# Design review: a minibinder against a Cytophagaceae viral A-type inclusion protein

Target sequence (possibly one domain of the protein): MKKYILGIGLFCLVSACQDAKEKAFDTLNQEVMELHDKIMPKSEQLSNYKSKLDSLAKGPDSVHIKKLQIALDKADQSMMDWMHNFSLDSLDKMDLKNKLAYLSEQITALKNIDQLTDSTLHASKKYIK

Starting minibinder, 63 residues: SLEELRRQLAEVQAKKAEAFRRLAEAAGEGESPQARQRRQRLKEDVIQLFTRVLIISKRITPQ

Structure prediction before any mutation:
């Protein structure tokens, strides 16, 4: 009785676990796409904001303004680097477990980029007309 | 077909890789207005190519 219940339960758990992993893959992949689409309009403003700070970077608050310009560059480069290194060819070669781990790492990276992008644009906006 | 979508993905990924190589080359050109404009145009190319990657990947990974 317990052997048959464990055997049936294990077989069902393996099948349900595989189905859940496939749904998780689709969900994580969609979240990556949505985060990218959320970040990109903001990311496209970073170099423009940096340029708008050029004159203030020569003025009396130059140390702070140059720090803002460096932060804007880092946010811009982090998004460009993420897009450079994201590869569905590499993903396609992974097994499902590794695909899930990879996408989870990408979502974490994008959330960090989103936070950095938001904070640097926000901090810079009060100096830009 | 899936095979055709994977071919399209490989083609767009190759174009993306080339656009990033050009962007990396432009990064050493300093901060003149012309150098900034060149980098901005290259970034726009990368963004467009990456958007095509995402569109094709959605068709490969059904939702």
């Amino acid at each position: 009785m317990k052997k048959y219940i464990l055997g049936i339960g294990l077989f069902c758990l393996v099948s349900a676990c595989q189905d859940a992993k496939e749904k998780a893959f689709d969900t994580l992949n969609q979240e990556v796409m949505e985060l990218h689409d959320k970040i990109m309009p903001k990311s496209e403003q970073l170099s423009n904001y940096k340029s708008k700070l050029d004159s203030l970077a020569k003025g009396p608050d130059s140390v702070h303004i140059k720090k803002l310009q460096i932060a804007l560059d880092k946010a811009d480069q982090s998004m460009m680097d993420w897009m450079h290194n994201f590869s569905l060819d590499s993903l396609d070669k992974m097994d499902l477990k590794n695909k899930l781990a990879y996408l989870s790492e990408q979502i974490t990276a994008l959330k960090n980029i989103d936070q950095l992008t938001d904070s640097t644009l926000h901090a810079s906006k009060k100096y830009i007309k | 077909s899936l095979e055709e979508l994977r071919r399209q993905l490989a083609e767009v990924q190759a174009k993306k890789a080339e656009a990033f190589r050009r962007l990396a080359e432009a990064a050493g050109e300093g901060e003149s207005p012309q150098a900034r404009q060149r980098r901005q145009r290259l970034k726009e190319d990368v963004i467009q190519l990456f958007t095509r990657v995402l569109i094709i990947s959605k068709r490969i990974t059904p939702q």

The site was almost entirely helical, with nonpolar target residues such as F25, M33, M40, M80, M83 and L88 lying among histidines and acidic side chains. Binder helix 2 supplied most of the starting interface, including I47, F50, V53 and L54, while helix 1 contributed R6, K16 and F20.

All structures and effects on binding were computed, not measured. Each mutant was built on the best design up to that point, called the parent.

## 1. R6→E and F50→Y

With R6→E and F50→Y, predicted binding weakened relative to the parent. Binder R6 had formed a salt bridge with target D92, and F50 had nestled among target H36, W82, M83 and F86. The mutant could not be placed reliably. Charge repulsion at position 6 or a poorly accommodated hydroxyl at position 50 could each have been responsible.

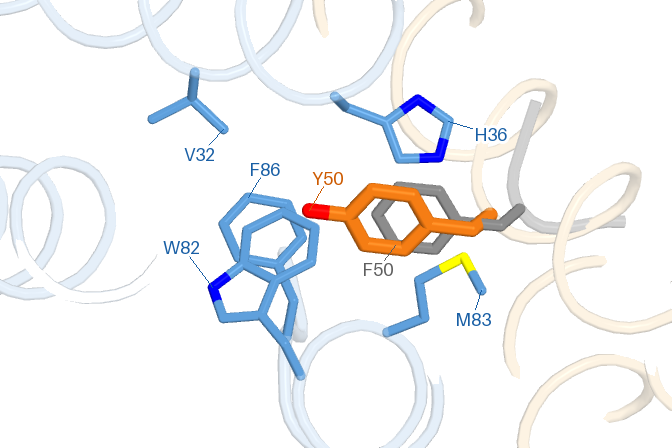
F50→Y overlaid on the parent's pose, with the old side chain gray, the new one orange, and target V32, H36, W82, M83 and F86 blue. Here and below, any dashes link polar atoms that lie close in one sampled model; a bond that most other predictions lack is treated as absent in the text.

## 2. R36→V, L54→K and S57→A

Combining R36→V, L54→K and S57→A gave a binder predicted to be looser than the parent. On helix 2, R36 had paired with target D54, L54 had rested on target M33 and H36, and S57 had met target L88. No dependable pose emerged. Losing a salt bridge and pressing a charge against methionine were both plausible costs.

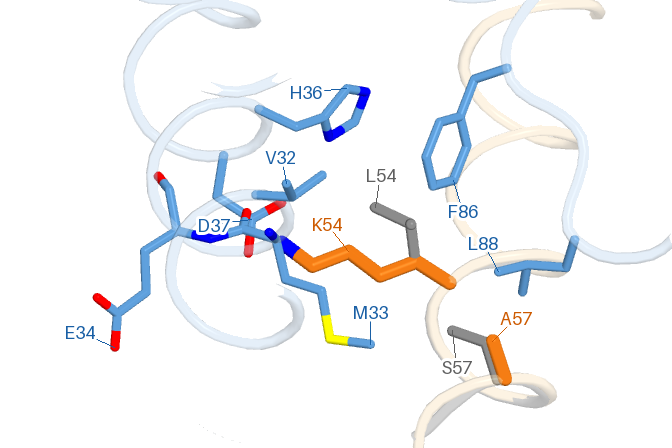
L54→K and S57→A overlaid on the parent's pose, beside target M33, H36 and L88.

## 3. E31→I and S57→F

With E31→I and S57→F, the binder ended up binding worse in the model. Binder loop residue E31 had only grazed target K50, while S57 lay against target L88. A rigid ring may have been too bulky at position 57, but the pose was uncertain and the loop mutation could also have mattered.

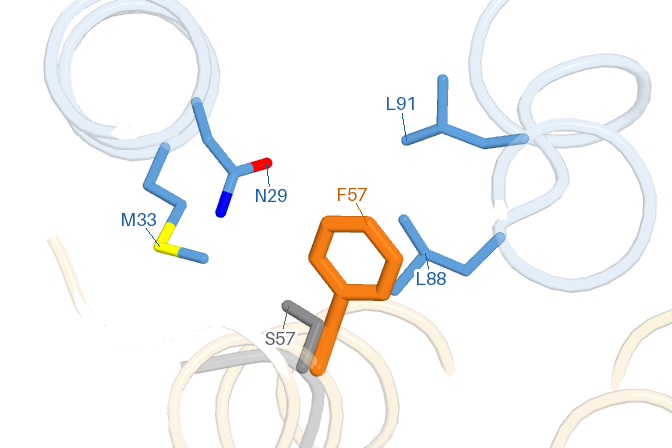
S57→F overlaid on the parent's pose, near target N29, M33, L88 and L91.

## 4. V53→L and S57→I

The pair V53→L and S57→I was predicted to benefit binding, and this mutant became the parent. Both helix 2 positions still touched target L88, now through larger aliphatic side chains. Binder Q13 also gained contact with that leucine, while I47 lost contact with target M80. Fuller burial of target L88 may explain the gain, though neither mutation could be credited alone.

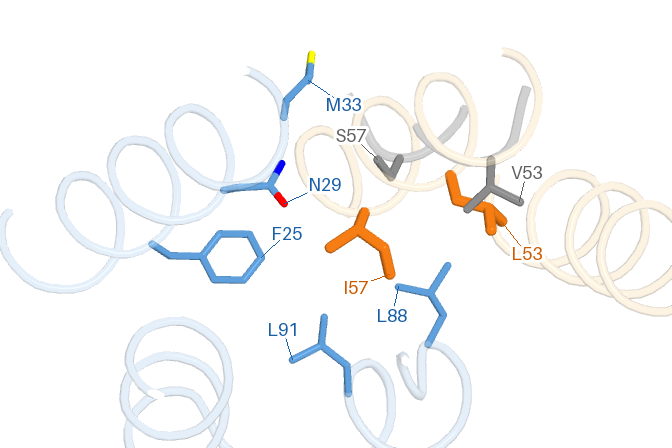
V53→L and S57→I beside target F25, L88 and L91.

## 5. Q13→L

When Q13→L was tried, modelled binding dropped. On helix 1, Q13 had both leaned on target L88 and hydrogen-bonded to target D89. Leucine offered similar bulk without the amide, so the missing hydrogen bond was a likely cause, although no reliable pose was available to support this.

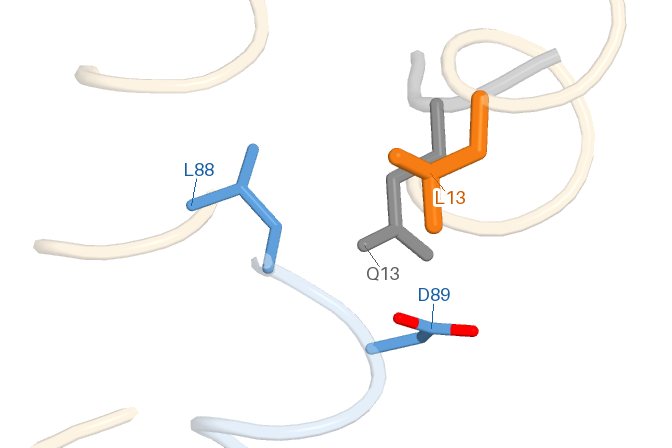
Q13→L beside target L88 and D89.

## 6. Q13→V and E31→Q

For Q13→V with E31→Q, the prediction was weaker binding than the parent's. Valine could not reproduce the hydrogen bond from Q13 to target D89, and glutamine removed the charge with which E31, in this parent, paired with target K50. Either loss could have contributed; the mutant's placement was unresolved.

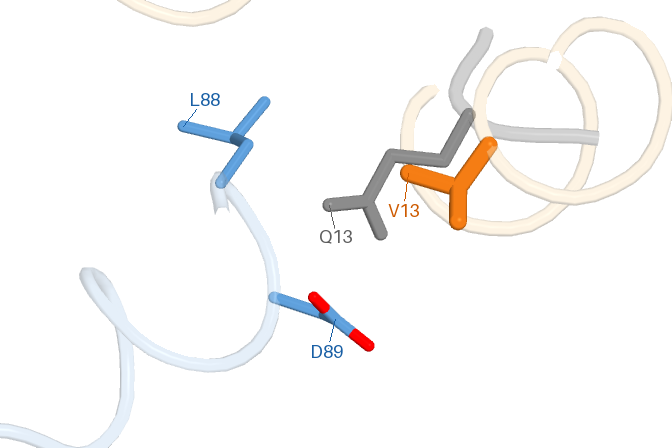
Q13→V beside target L88 and D89.

## 7. R6→H and F20→G

The mutant carrying R6→H and F20→G was computed to be a looser binder than the parent. R6 had reached target D92, and F20 had covered target M80, M83 and H84. No convincing complex was found. Histidine, shorter and mostly neutral, was probably a poor salt-bridge partner, while glycine removed the ring and may have destabilized helix 1.

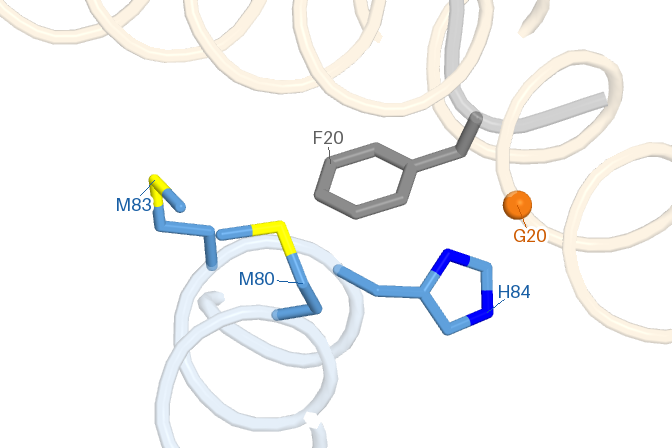
F20→G opposite target M80, M83 and H84.

## 8. Q13→R and F20→S

As for Q13→R with F20→S, predicted binding ended up far worse. Both changed helix 1, where Q13 had engaged target L88 and D89, and F20 the patch around target M83. Arginine might seem suited to a neighbouring aspartate, but no trustworthy pose resulted, and the loss could not be divided between the mutations.

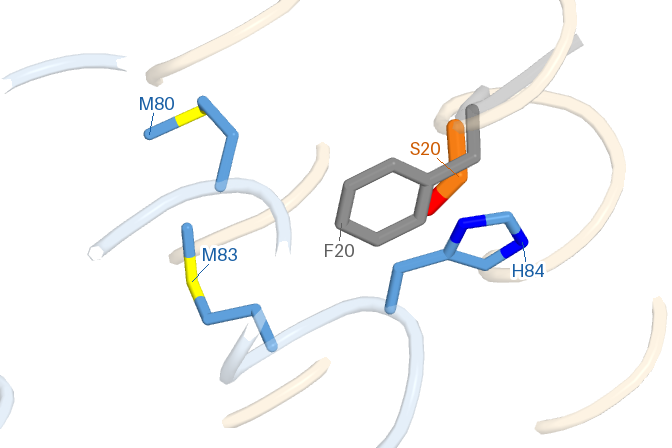
F20→S overlaid on the parent's pose, opposite target M80, M83 and H84.

## 9. F20→Y, R36→N and I47→T

Together, F20→Y, R36→N and I47→T were predicted to be detrimental. Binder Y20 stayed against target M80 and H84, left M83, and added hydrogen bonds to target Q77 and D81. Binder N36 kept no steady contact, whereas R36 had engaged target S51 and D54. T47 still touched target M40, and binder K43 gained a hydrogen bond to target S47. The new hydrogen bonds apparently did not offset the losses.

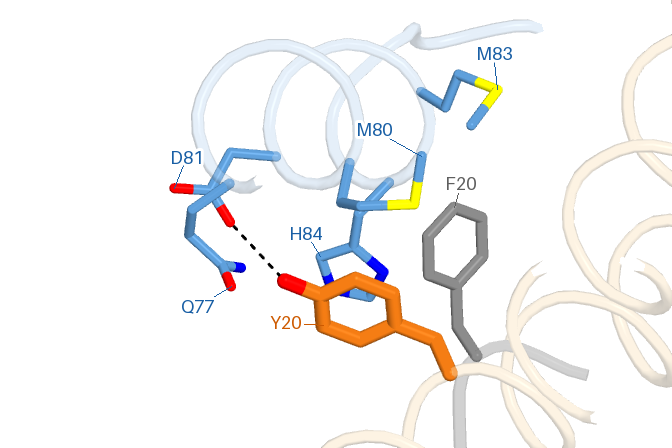
F20→Y among target Q77, M80, D81, M83 and H84.

## 10. Q13→R and L54→E

With Q13→R and L54→E, binding dropped sharply, per the model. L54 had sat against the nonpolar target residues V32, M33 and F86, where burying a carboxylate would probably be costly. The mutant also replaced the glutamine bonded to target D89 and had no credible pose, so neither mutation could be singled out.

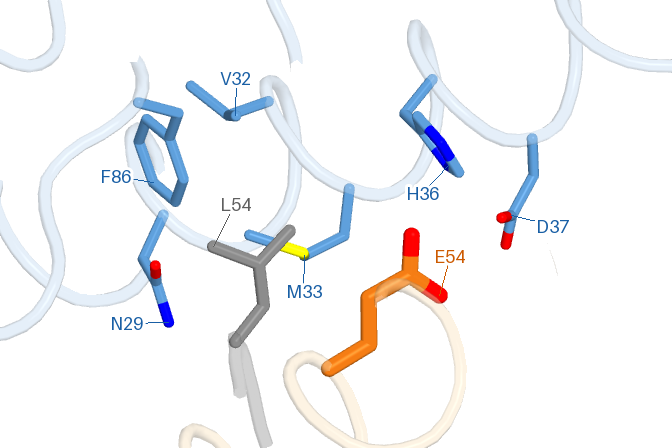
L54→E near target V32, M33, H36 and F86.

## 11. K43→Y

For K43→Y, predicted binding was about unchanged, and the parent was retained. K43, on helix 2, had formed a salt bridge with target D76 and lain along target M80. The mutant docked differently, with Y43 against target L6, G7 and L10 and hydrogen-bonded to the backbone of that L6. The tie therefore did not show that tyrosine suited the original site.

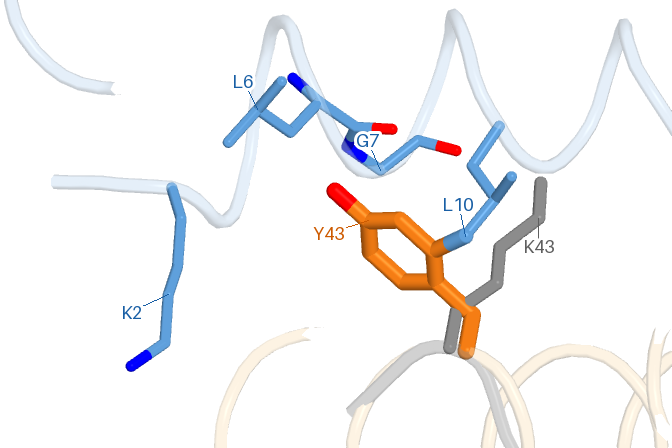
K43→Y with the parent overlaid on the new pose, near target K2, L6, G7 and L10.

## 12. F20→M and T51→F

Pairing F20→M with T51→F produced a far looser binder in the prediction. Methionine replaced the ring lying on target M80, M83 and H84, while phenylalanine enlarged a helix 2 position that had only skimmed target H36 and D37. Crowding at position 51 was one possibility, but the complex was too uncertain to tell.

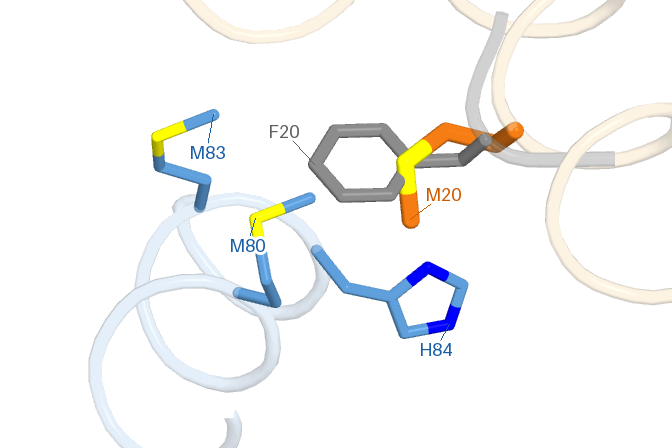
F20→M opposite target M80, M83 and H84.

## 13. K16→L, F20→E and T51→I

With K16→L, F20→E and T51→I, the binder ended up with far worse computed binding. Leucine could not keep the hydrogen bond from K16 to the backbone of target M83. Glutamate replaced the ring beside target H84, and isoleucine removed a hydroxyl near target H36 and D37. Without a reliable pose, the cause remained open.

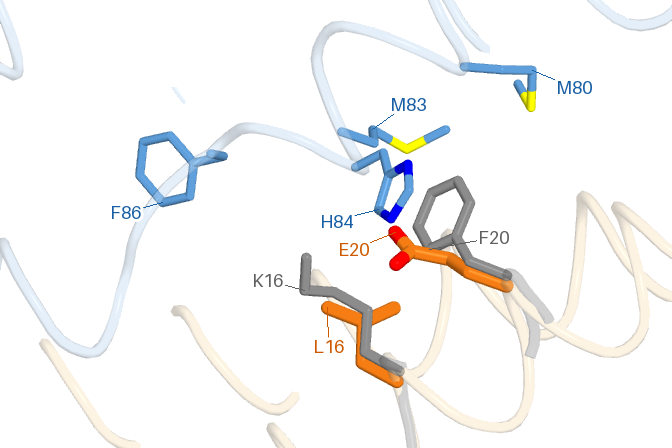
F20→E and K16→L overlaid on the parent's pose, near target M80, M83, H84 and F86.

## 14. F20→E

On its own, F20→E was predicted to be beneficial, and it was carried forward. Binder E20 gave up the ring's contacts with target M80 and M83 but stayed against target H84 and hydrogen-bonded to it. A polar partner for that histidine was apparently worth more than the lost packing. Mutant 13's decline thus pointed to K16→L, T51→I or the combination.

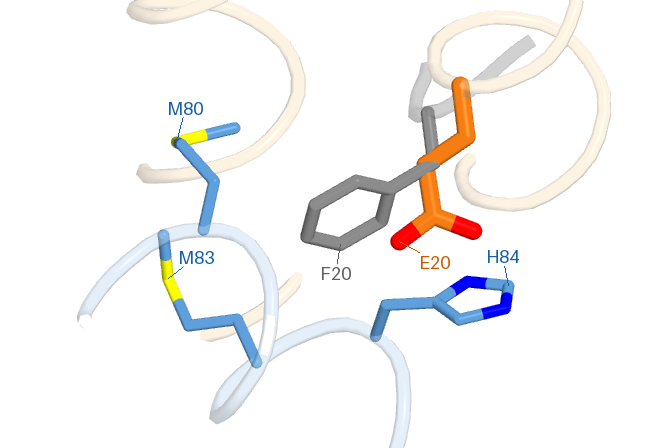
F20→E opposite target M80, M83 and H84.

## 15. K43→H

When K43→H was tried, modelled binding fell steeply. Binder H43 touched target S43 in place of the lysine's salt bridge to target D76 and contact with target M80. Histidine probably lacked both the reach and the steady positive charge that suited this part of the site.

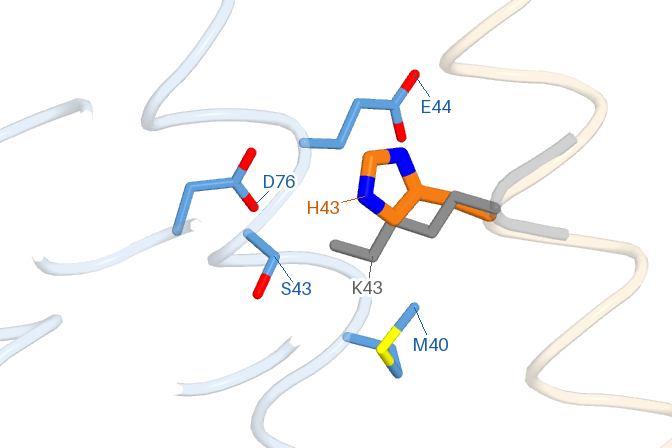
K43→H with the parent overlaid on the new pose, near target M40, S43, E44 and D76.

## 16. Q13→Y, Q40→N and K58→L

For Q13→Y, Q40→N and K58→L, predicted binding weakened greatly. Q13 had hydrogen-bonded to target D89, whereas Q40 only brushed target E44 and S47, and K58 only grazed target N29, Q30 and M33. Mutant 5 made position 13 the leading suspect, but this mutant had no dependable pose and the helix 2 mutations could not be excluded.

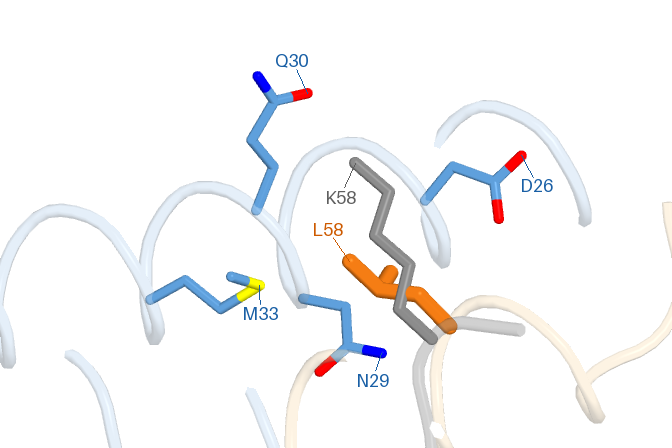
K58→L near target D26, N29, Q30 and M33.

## 17. I47→S, T61→A and P62→N

Combining I47→S, T61→A and P62→N gave a binder predicted to be far tighter, which became the parent. Binder S47 kept contact with target M40, left target M83 and hydrogen-bonded to target H36. A61 stayed on target F25 but lost target K99. N62 hydrogen-bonded to target D26, whereas proline had scarcely reached target E22.

Elsewhere, binder Q40, V46 and K58 settled against target E44, M83 and D26 respectively, and R36 lost its salt bridge to target D54. New hydrogen bonds and a helix end freed of proline may have seated helix 2 better, though no mutation was isolated.

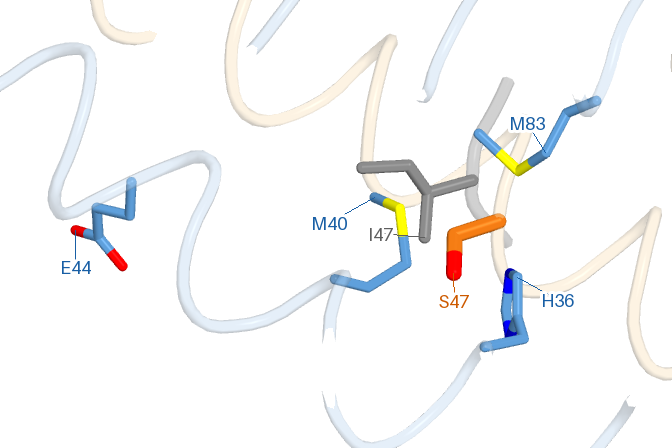
I47→S among target H36, M40, E44 and M83.

## The best design and what the target wants

Mutant 17 ranked best, with predicted binding far better than the start's and a confidently modelled interface. It carried F20→E, I47→S, V53→L, S57→I, T61→A and P62→N.

Final sequence: SLEELRRQLAEVQAKKAEAERRLAEAAGEGESPQARQRRQRLKEDVSQLFTRLLIIIKRIANQ

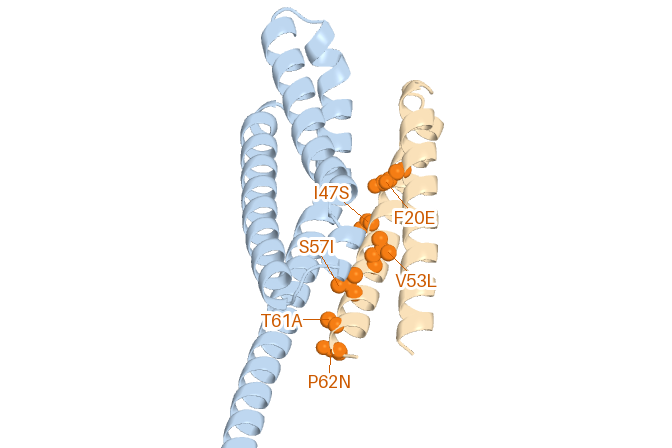
The final complex, with the target pale blue, the binder pale orange and side chains that differ from the start as orange spheres.

The predictions favored a nonpolar face on binder helix 2: F50 among target H36, W82, M83 and F86, L53 on target L88, L54 on target V32, M33 and F86, and I57 on target F25 and L91.

Around it, they favored well-matched polar side chains. Positive R6 and K43 paired with target D92 and D76, Q13 bonded to target D89, K16 to the backbone of target M83, and E20 to target H84. Small S47 and A61 and the amide N62 were favored as a set, facing target H36, F25 and D26 respectively.

The clearest things to avoid were leucine at binder position 13 and histidine at 43. Every replacement of Q13 came in a mutant with weaker predicted binding. Charges at binder position 54, larger nonpolar residues at 51 and a ring at 57 were also disfavored, though only alongside other mutations.